The target was a GNAT family N-acetyltransferase from Gammaproteobacteria.

Target sequence: MVVLREMRQEEYPAYCQYFVDDYSQEIAKNYGHSLDVSIELAKKDLHRCFPNGLEGNEHSLLCIDAEINGELKLVGYLWHSINVSDKSTFIYDFFVSSEYRGFGFGTQSISVLEAQLQTIGISQIKLRVAYHNERALKLYRDVGFEITGFNMSKKISG

Starting minibinder sequence: MKSKSEQIFDFLLSLIKKAKKNGNEITKEDVEKLIDLMKKAGASKSTIRLALRILRRYAKKFSEEEFKELLKKR

Computed backbone of the complex, before any changes:
Amino acid sequence: MVVLREMRQEEYPAYCQYFVDDYSQEIAKNYGHSLDVSIELAKKDLHRCFPNGLEGNEHSLLCIDAEINGELKLVGYLWHSINVSDKSTFIYDFFVSSEYRGFGFGTQSISVLEAQLQTIGISQIKLRVAYHNERALKLYRDVGFEITGFNMSKKISG
Amino acid sequence: MKSKSEQIFDFLLSLIKKAKKNGNEITKEDVEKLIDLMKKAGASKSTIRLALRILRRYAKKFSEEEFKELLKKR
């Protein structure tokens, strides 16, 4: 059983550190930037979305709590934002800590989100996932996501 | 006949339209009606918070503290 709850102010700095570390590695891998540049790009993207941190933000930045041995433990994060104009939400970041993988918490998190969205009349979840992220791709296929296209890049020689 | 989720979405959308036309003005009563409608439909507090977060994008003069207090009372 998982619960999706709003991130607390005291949890936000740890999320930011995780996000910058994780996303900068993705940027470097995908586009070949140096780690220093990739870190600055990740920080810039985070600041663009949360210019005042959690206060007044227009996103849904959630913590995933899971019951383990009778206790609720923080196992991950789910960041999404609802677009009322097309009745959809977009998942910007979805993470289950490696320590807590293999227990179905990812699948359960999507199920809980779907129930919330269904209640308020949102009918579609969209996301982007890297082609090489086989674990996430399997999860998304298993819970019913369909591929809508590919993002591609080509380096220009010099 | 509209489903409960259609009723909730339509009411939420009506409040968003009101906020846009009236310079971001919605009333305390408007928010209370949304909360009551969602509670009647069996929505959890976390789901109601999600709807209120959407509404706050457009009703910026209505403070985050006021939304939290209204949800707590109900």

All structures here were computed, and the effects on binding are estimates drawn from them, untested by experiment.

## Trial 1: position 46

Replacing S to P at position 46, in helix 3 of the binder, improved the modelled interface. The serine had hydrogen-bonded to target Q116, whereas the proline only grazed target L4 and Q116, so the contacts did not explain the gain. Proline restricts the backbone and often suits the start of a helix, and it may have steadied this end of helix 3. This design became the parent, the best so far and the basis for the next replacement.

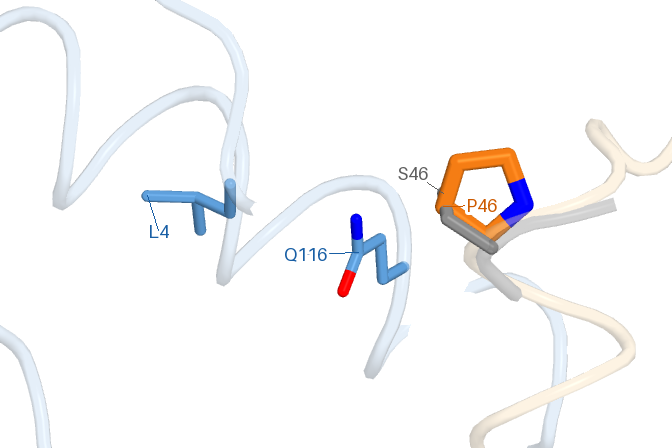
S to P at binder position 46, with the old side chain in gray, the new one in orange, and target L4 and Q116 in blue. The close-ups each come from a single predicted structure, whose polar contacts are dashed; some don't hold up in repeat predictions, and the text doesn't count them.

## Trial 2: position 13

L to V at position 13, in helix 1, left predicted binding about the same. The leucine had no consistent contact with the target, and the smaller valine only brushed target V84. Neither hydrophobic side chain appeared to contribute much directly, and the parent was kept.

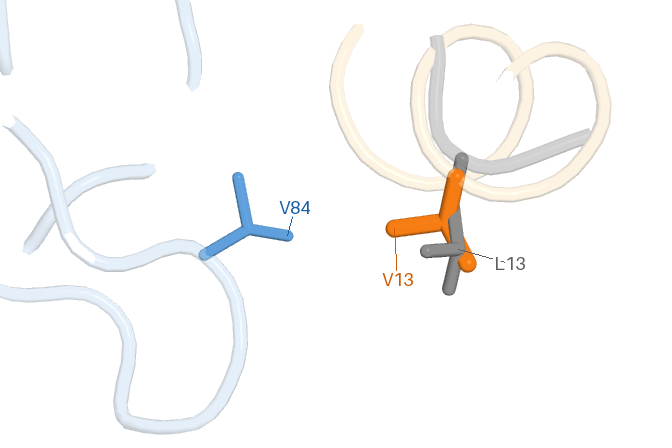
L to V at binder position 13, with target V84.

## Trial 3: position 64

The calculation favored E to D at position 64, in helix 4. The glutamate had lain near target E6, another negative charge, while the shorter aspartate made no steady contact and probably eased the repulsion. Target E6 also changed salt-bridge partners, from binder R53 to binder R49. Binder R53 stopped resting against target S60 and gained a hydrogen bond to target N57. Either the charge relief or this rearrangement could have helped. The design, carrying P46 and D64, became the parent.

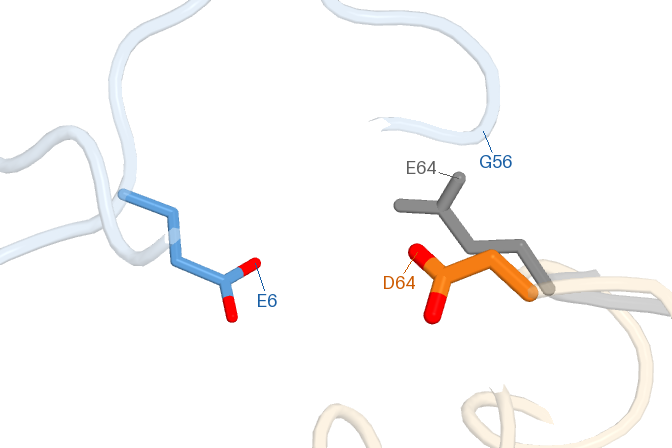
E to D at binder position 64, with target E6 and G56.

## Trial 4: position 25

E to T at position 25, in a binder loop, was predicted to weaken binding. Neither residue made a lasting contact with the target. Elsewhere, target E6 switched back from binder R49 to R53, which lost a hydrogen bond to target N57. Local contacts offered no explanation for the decline, and the replacement was dropped.

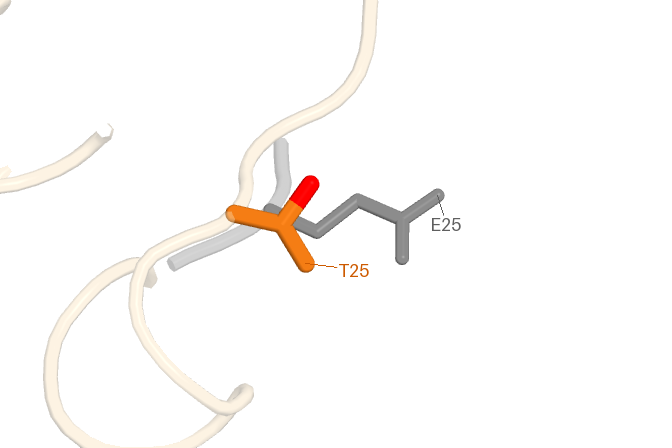
E to T at binder position 25, with no target residue near enough to be drawn.

## Trial 5: position 56

With R to Y at position 56, in helix 3, the modelled interface deteriorated sharply. The arginine had only skimmed target G56, and the tyrosine settled against it. However, binder R49 gave up target E6 to binder R53, which lost hydrogen bonds to target N57 and the backbone of target H59. A rigid ring may have disturbed the fit along this polar target loop, where flexible arginine could adapt. The parent kept R56.

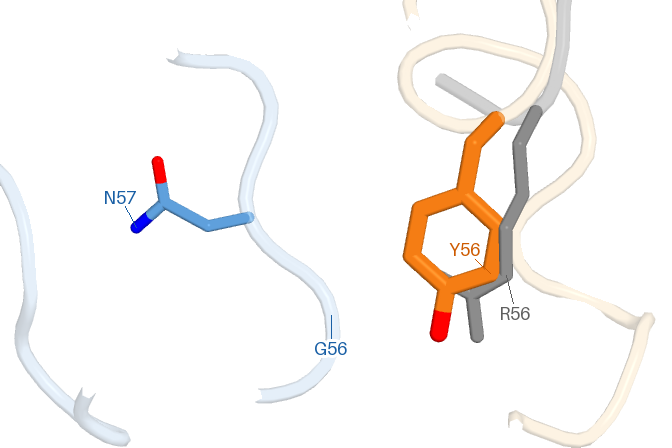
R to Y at binder position 56, with target G56 and N57.

## Trial 6: position 47

The predicted effect of T to V at position 47, in helix 3, was strongly negative. Both side chains lay against target Q116 and T119, so the direct contacts did not account for the loss. Valine has nearly the shape of threonine but carries a methyl in place of the hydroxyl, which may have suited these polar neighbours less well. The salt bridge from binder R49 to target E6 also disappeared. Threonine was retained.

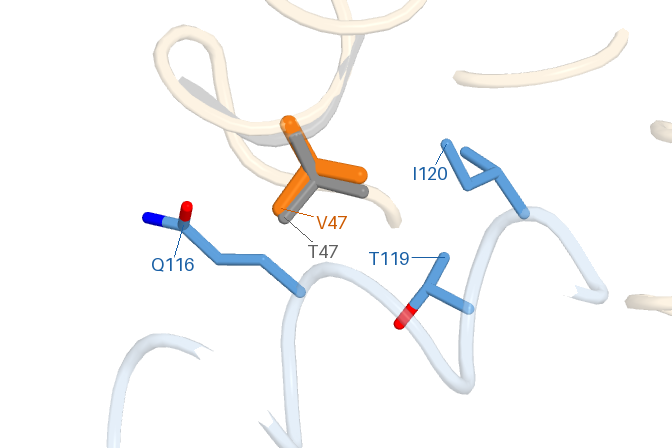
T to V at binder position 47, with target Q116, T119 and I120.

## Trial 7: position 16

I to M at position 16, in helix 1, was disfavored by the calculation. Both residues rested on target V84. Binder R56 gained a salt bridge to target E55, but binder R53 and R57 lost their hydrogen bonds to the backbone of target H59 and E58, respectively. The longer, more flexible methionine may have positioned the binder less precisely than the branched isoleucine, which stayed in the parent.

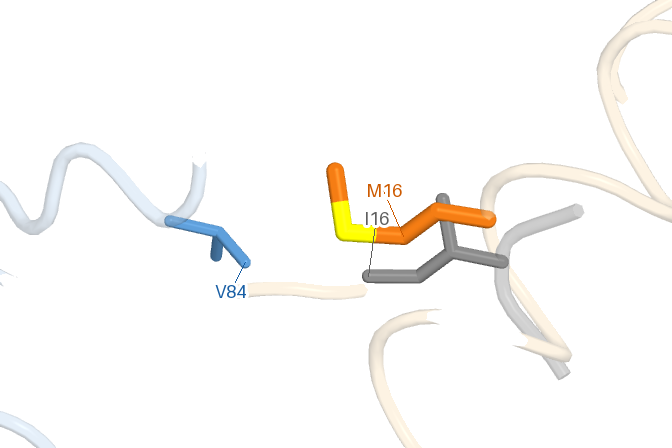
I to M at binder position 16, with target V84.

## Trial 8: position 54

The predicted effect of I to L at position 54, in helix 3, was roughly neutral. Leucine preserved the contact with target I82 and also reached target V84. This hydrophobic patch seemed to accept either isomer, with no evident benefit from the wider reach. The parent was unchanged.

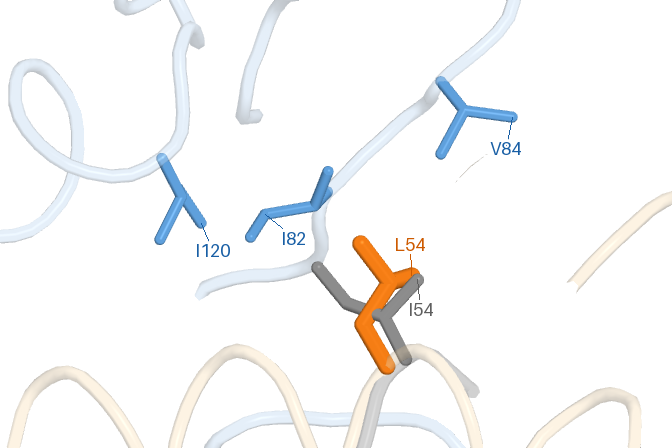
I to L at binder position 54, with target I82, V84 and I120.

## Trial 9: position 8

The modelled interface deteriorated with I to L at position 8, in helix 1. Isoleucine had packed against target I120, whereas leucine lost that contact and only grazed target T119. The two are equal in size but branch at different carbons, so shape probably mattered for meeting I120. New packing between binder F9 and target I122 did not compensate, and isoleucine was kept.

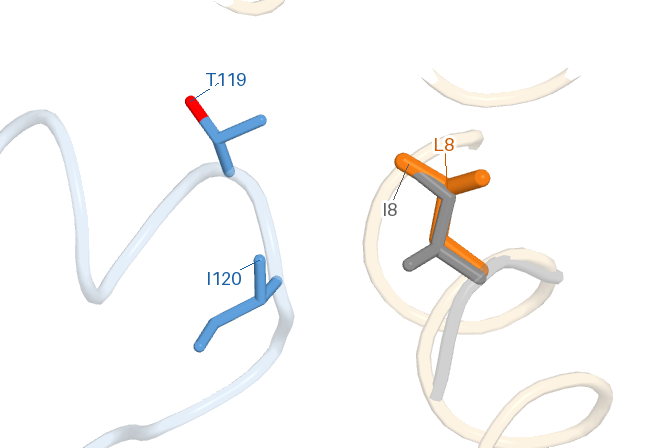
I to L at binder position 8, with target T119 and I120.

## Trial 10: position 5

S to Y at position 5, in helix 1, had a negative predicted effect. Serine had sat against target T119, and tyrosine covered target Q118 as well, but binder I8 lost its hold on target I120. The large ring may have propped helix 1 away from the target helix, trading hydrophobic packing for contact with a polar surface. It was not carried forward.

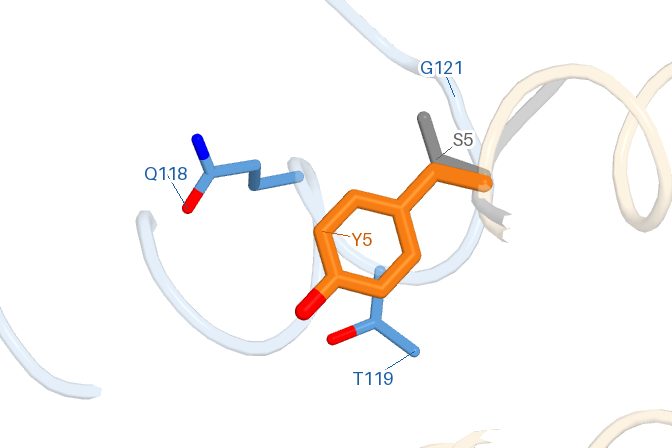
S to Y at binder position 5, with target Q118, T119 and G121.

## Trial 11: position 50

L to P at position 50, in helix 3, was predicted to weaken binding. Leucine had spanned target I82 and I120, while proline made only glancing contact with target S60 and I82. The pose shifted: binder M38 reached target I120, and binder T47 left target T119. The loss of a sizeable hydrophobic side chain was a likely cause, perhaps compounded by the strain of a proline within a helix. The parent stood.

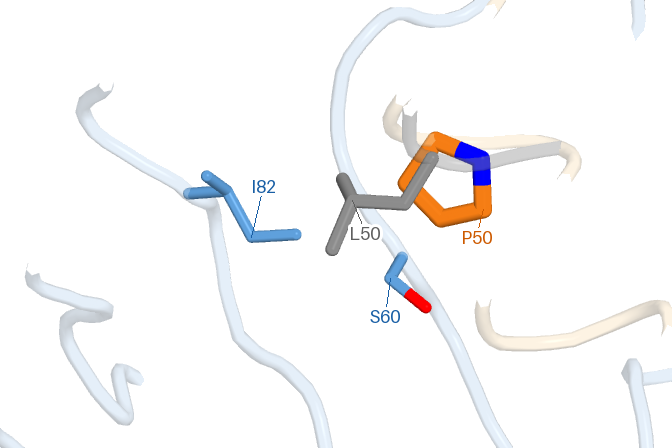
L to P at binder position 50, with target S60 and I82 and the old binder overlaid on the new pose.

## Trial 12: position 43

The calculation strongly disfavored A to L at position 43, in the loop before helix 3. Alanine had lightly touched target T119. Leucine packed against it, while binder T47 lost its own contact with that residue. The larger side chain may have crowded T47 out, which would fit the sensitivity of that position in trial 6. Alanine remained.

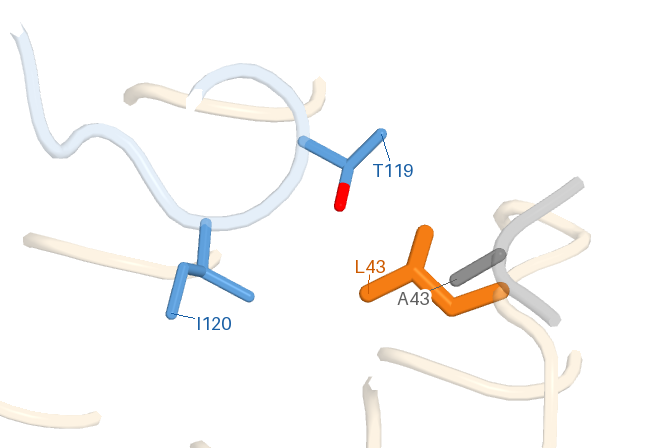
A to L at binder position 43, with target T119 and I120.

## Trial 13: position 53

R to M at position 53, in helix 3, made little difference to predicted binding. Arginine had hydrogen-bonded to target N57 and to the backbone of target N57 and H59, whereas methionine only brushed target E6, H59 and S60. Those bonds may have been worth little more than the bonds to water they displaced. Their loss alone was therefore a doubtful explanation for earlier declines. The parent kept R53.

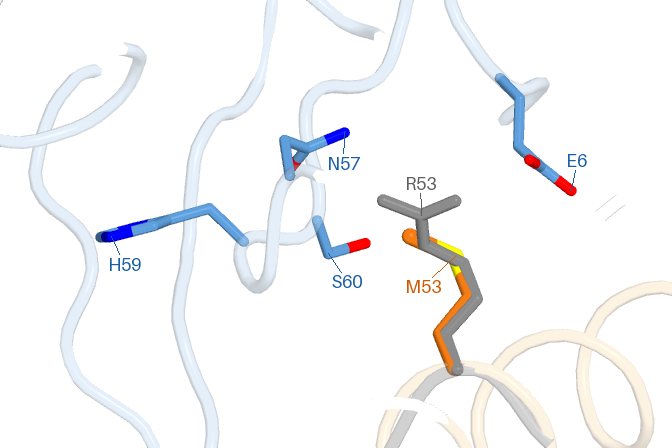
R to M at binder position 53, with target E6, N57, H59 and S60.

## Trial 14: position 50

L to Q at position 50, in helix 3, made the modelled interface deteriorate markedly. Glutamine formed a hydrogen bond to target Q116 but gave up the leucine's packing against target I82 and I120. Glutamine is comfortable in helices, so this result and the proline result together suggested a need for hydrophobic bulk between the two isoleucines. Leucine was retained.

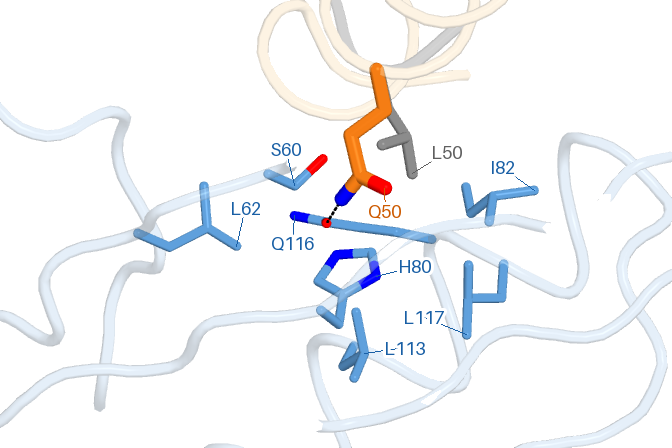
L to Q at binder position 50, with surrounding target residues including H80, I82, Q116 and L117.

## Trial 15: position 46

P to F at position 46, in helix 3, was predicted to weaken binding greatly. In the parent, proline only grazed target Q116. Phenylalanine lay against target L4, R5, L62 and Q116, and its backbone hydrogen-bonded to Q116. Meanwhile, binder I8 came away from target I120. Accommodating the ring may have shifted the binder, and any backbone restraint from proline was also gone. The parent kept P46.

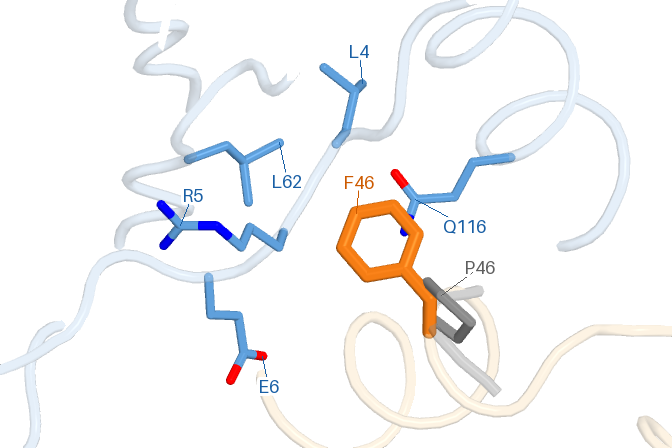
P to F at binder position 46, with target L4, R5, E6, L62 and Q116.

## Trial 16: position 57

For R to F at position 57, in helix 3, the predicted effect was negative. Arginine had rested against target E58 and hydrogen-bonded to target S81 and the backbone of target E58 and I82. Phenylalanine kept only the packing against E58. Its ring cannot donate comparable hydrogen bonds, which probably left this region less well anchored. The replacement was set aside.

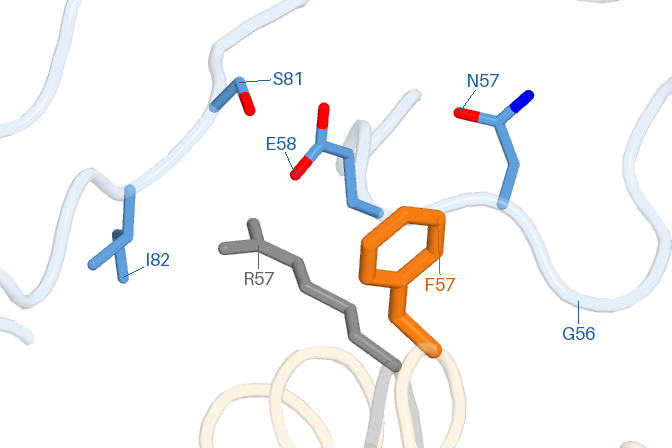
R to F at binder position 57, with target G56, N57, E58, S81 and I82.

## Trial 17: position 9

F to A at position 9, in helix 1, was heavily disfavored by the calculation. The ring had covered target V84, K87 and G121, while alanine scarcely reached target V84, I120 and G121. Binder R57 also lost its hydrogen bonds to target S81 and the backbone of target E58. The broad aromatic surface seemed both to supply packing and to support the pose, and F9 stayed.

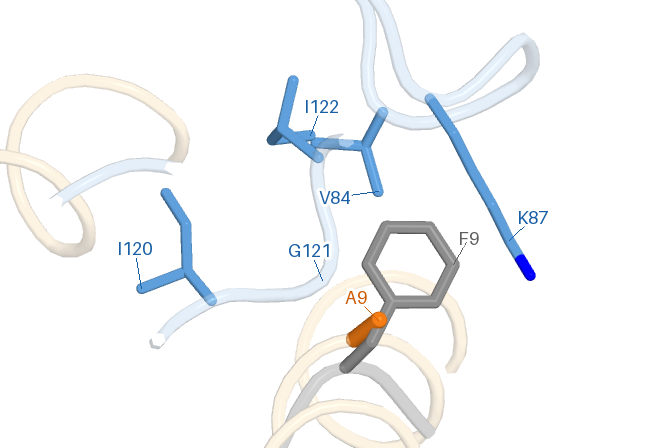
F to A at binder position 9, with target V84, K87, I120, G121 and I122.

## Trial 18: position 57

R to L at position 57, in helix 3, was predicted to weaken binding. Leucine lay against target N57 and E58 but made none of the arginine's hydrogen bonds. An aromatic and an aliphatic residue had now both fallen short despite packing here, which pointed to the polar tip of arginine as the useful feature. The parent was kept.

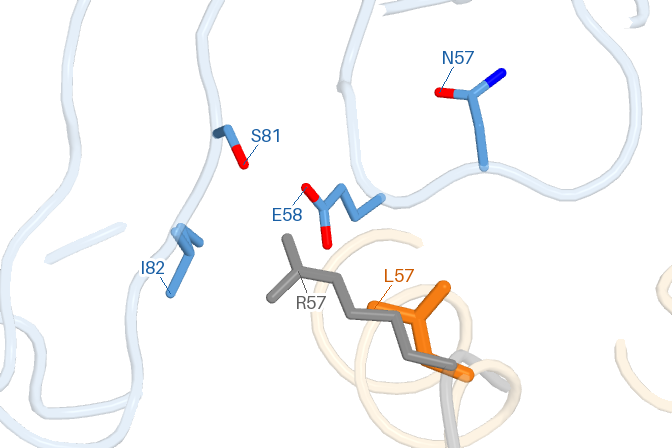
R to L at binder position 57, with target N57, E58, S81 and I82.

## The resulting design

The best design overall came from trial 3 and combined S to P at position 46 with E to D at position 64. It was predicted to bind better than the starting design, and its interface was modelled with confidence.

Final sequence: MKSKSEQIFDFLLSLIKKAKKNGNEITKEDVEKLIDLMKKAGASKPTIRLALRILRRYAKKFSDEEFKELLKKR

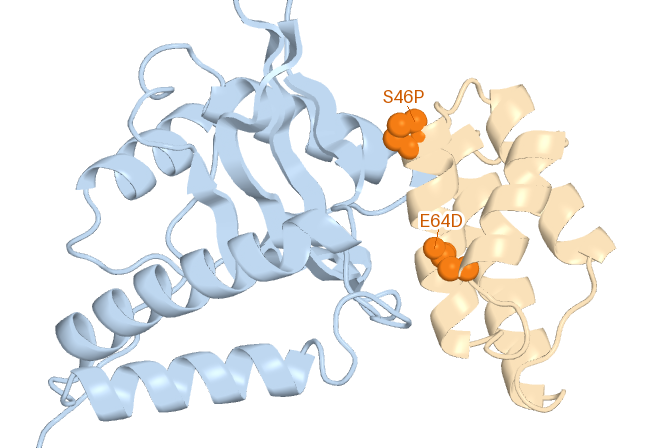
The whole final complex, with the target in pale blue, the binder in pale orange, and the changed binder side chains P46 and D64 as orange spheres.

## What the predictions favored

The predictions favored a closely fitted hydrophobic face on binder helices 1 and 3. Binder F9 supplied a large ring against target V84, K87 and G121, and binder L50 bridged target I82 and I120. Isoleucine was preferred at binder position 8, against target I120, and at position 16, against target V84. Position 54 accepted isoleucine or leucine against target I82.

Around that face, the calculation favored arginine at binder position 57, donating hydrogen bonds to target S81 and the nearby backbone, and threonine at position 47, beside target Q116 and T119. The hydrogen bonds of binder R53 appeared dispensable. Near target E6, which paired with binder R49, the shorter aspartate was preferred to glutamate at position 64.

Compact residues did best at binder positions 5, 43 and 46, with proline favored at 46. The changes to avoid were added bulk at those positions, tyrosine at 56, a nonpolar side chain at 47 or 57, and loss of hydrophobic bulk at 9 or 50. New local contacts often came with weaker predicted binding when existing contacts elsewhere were lost.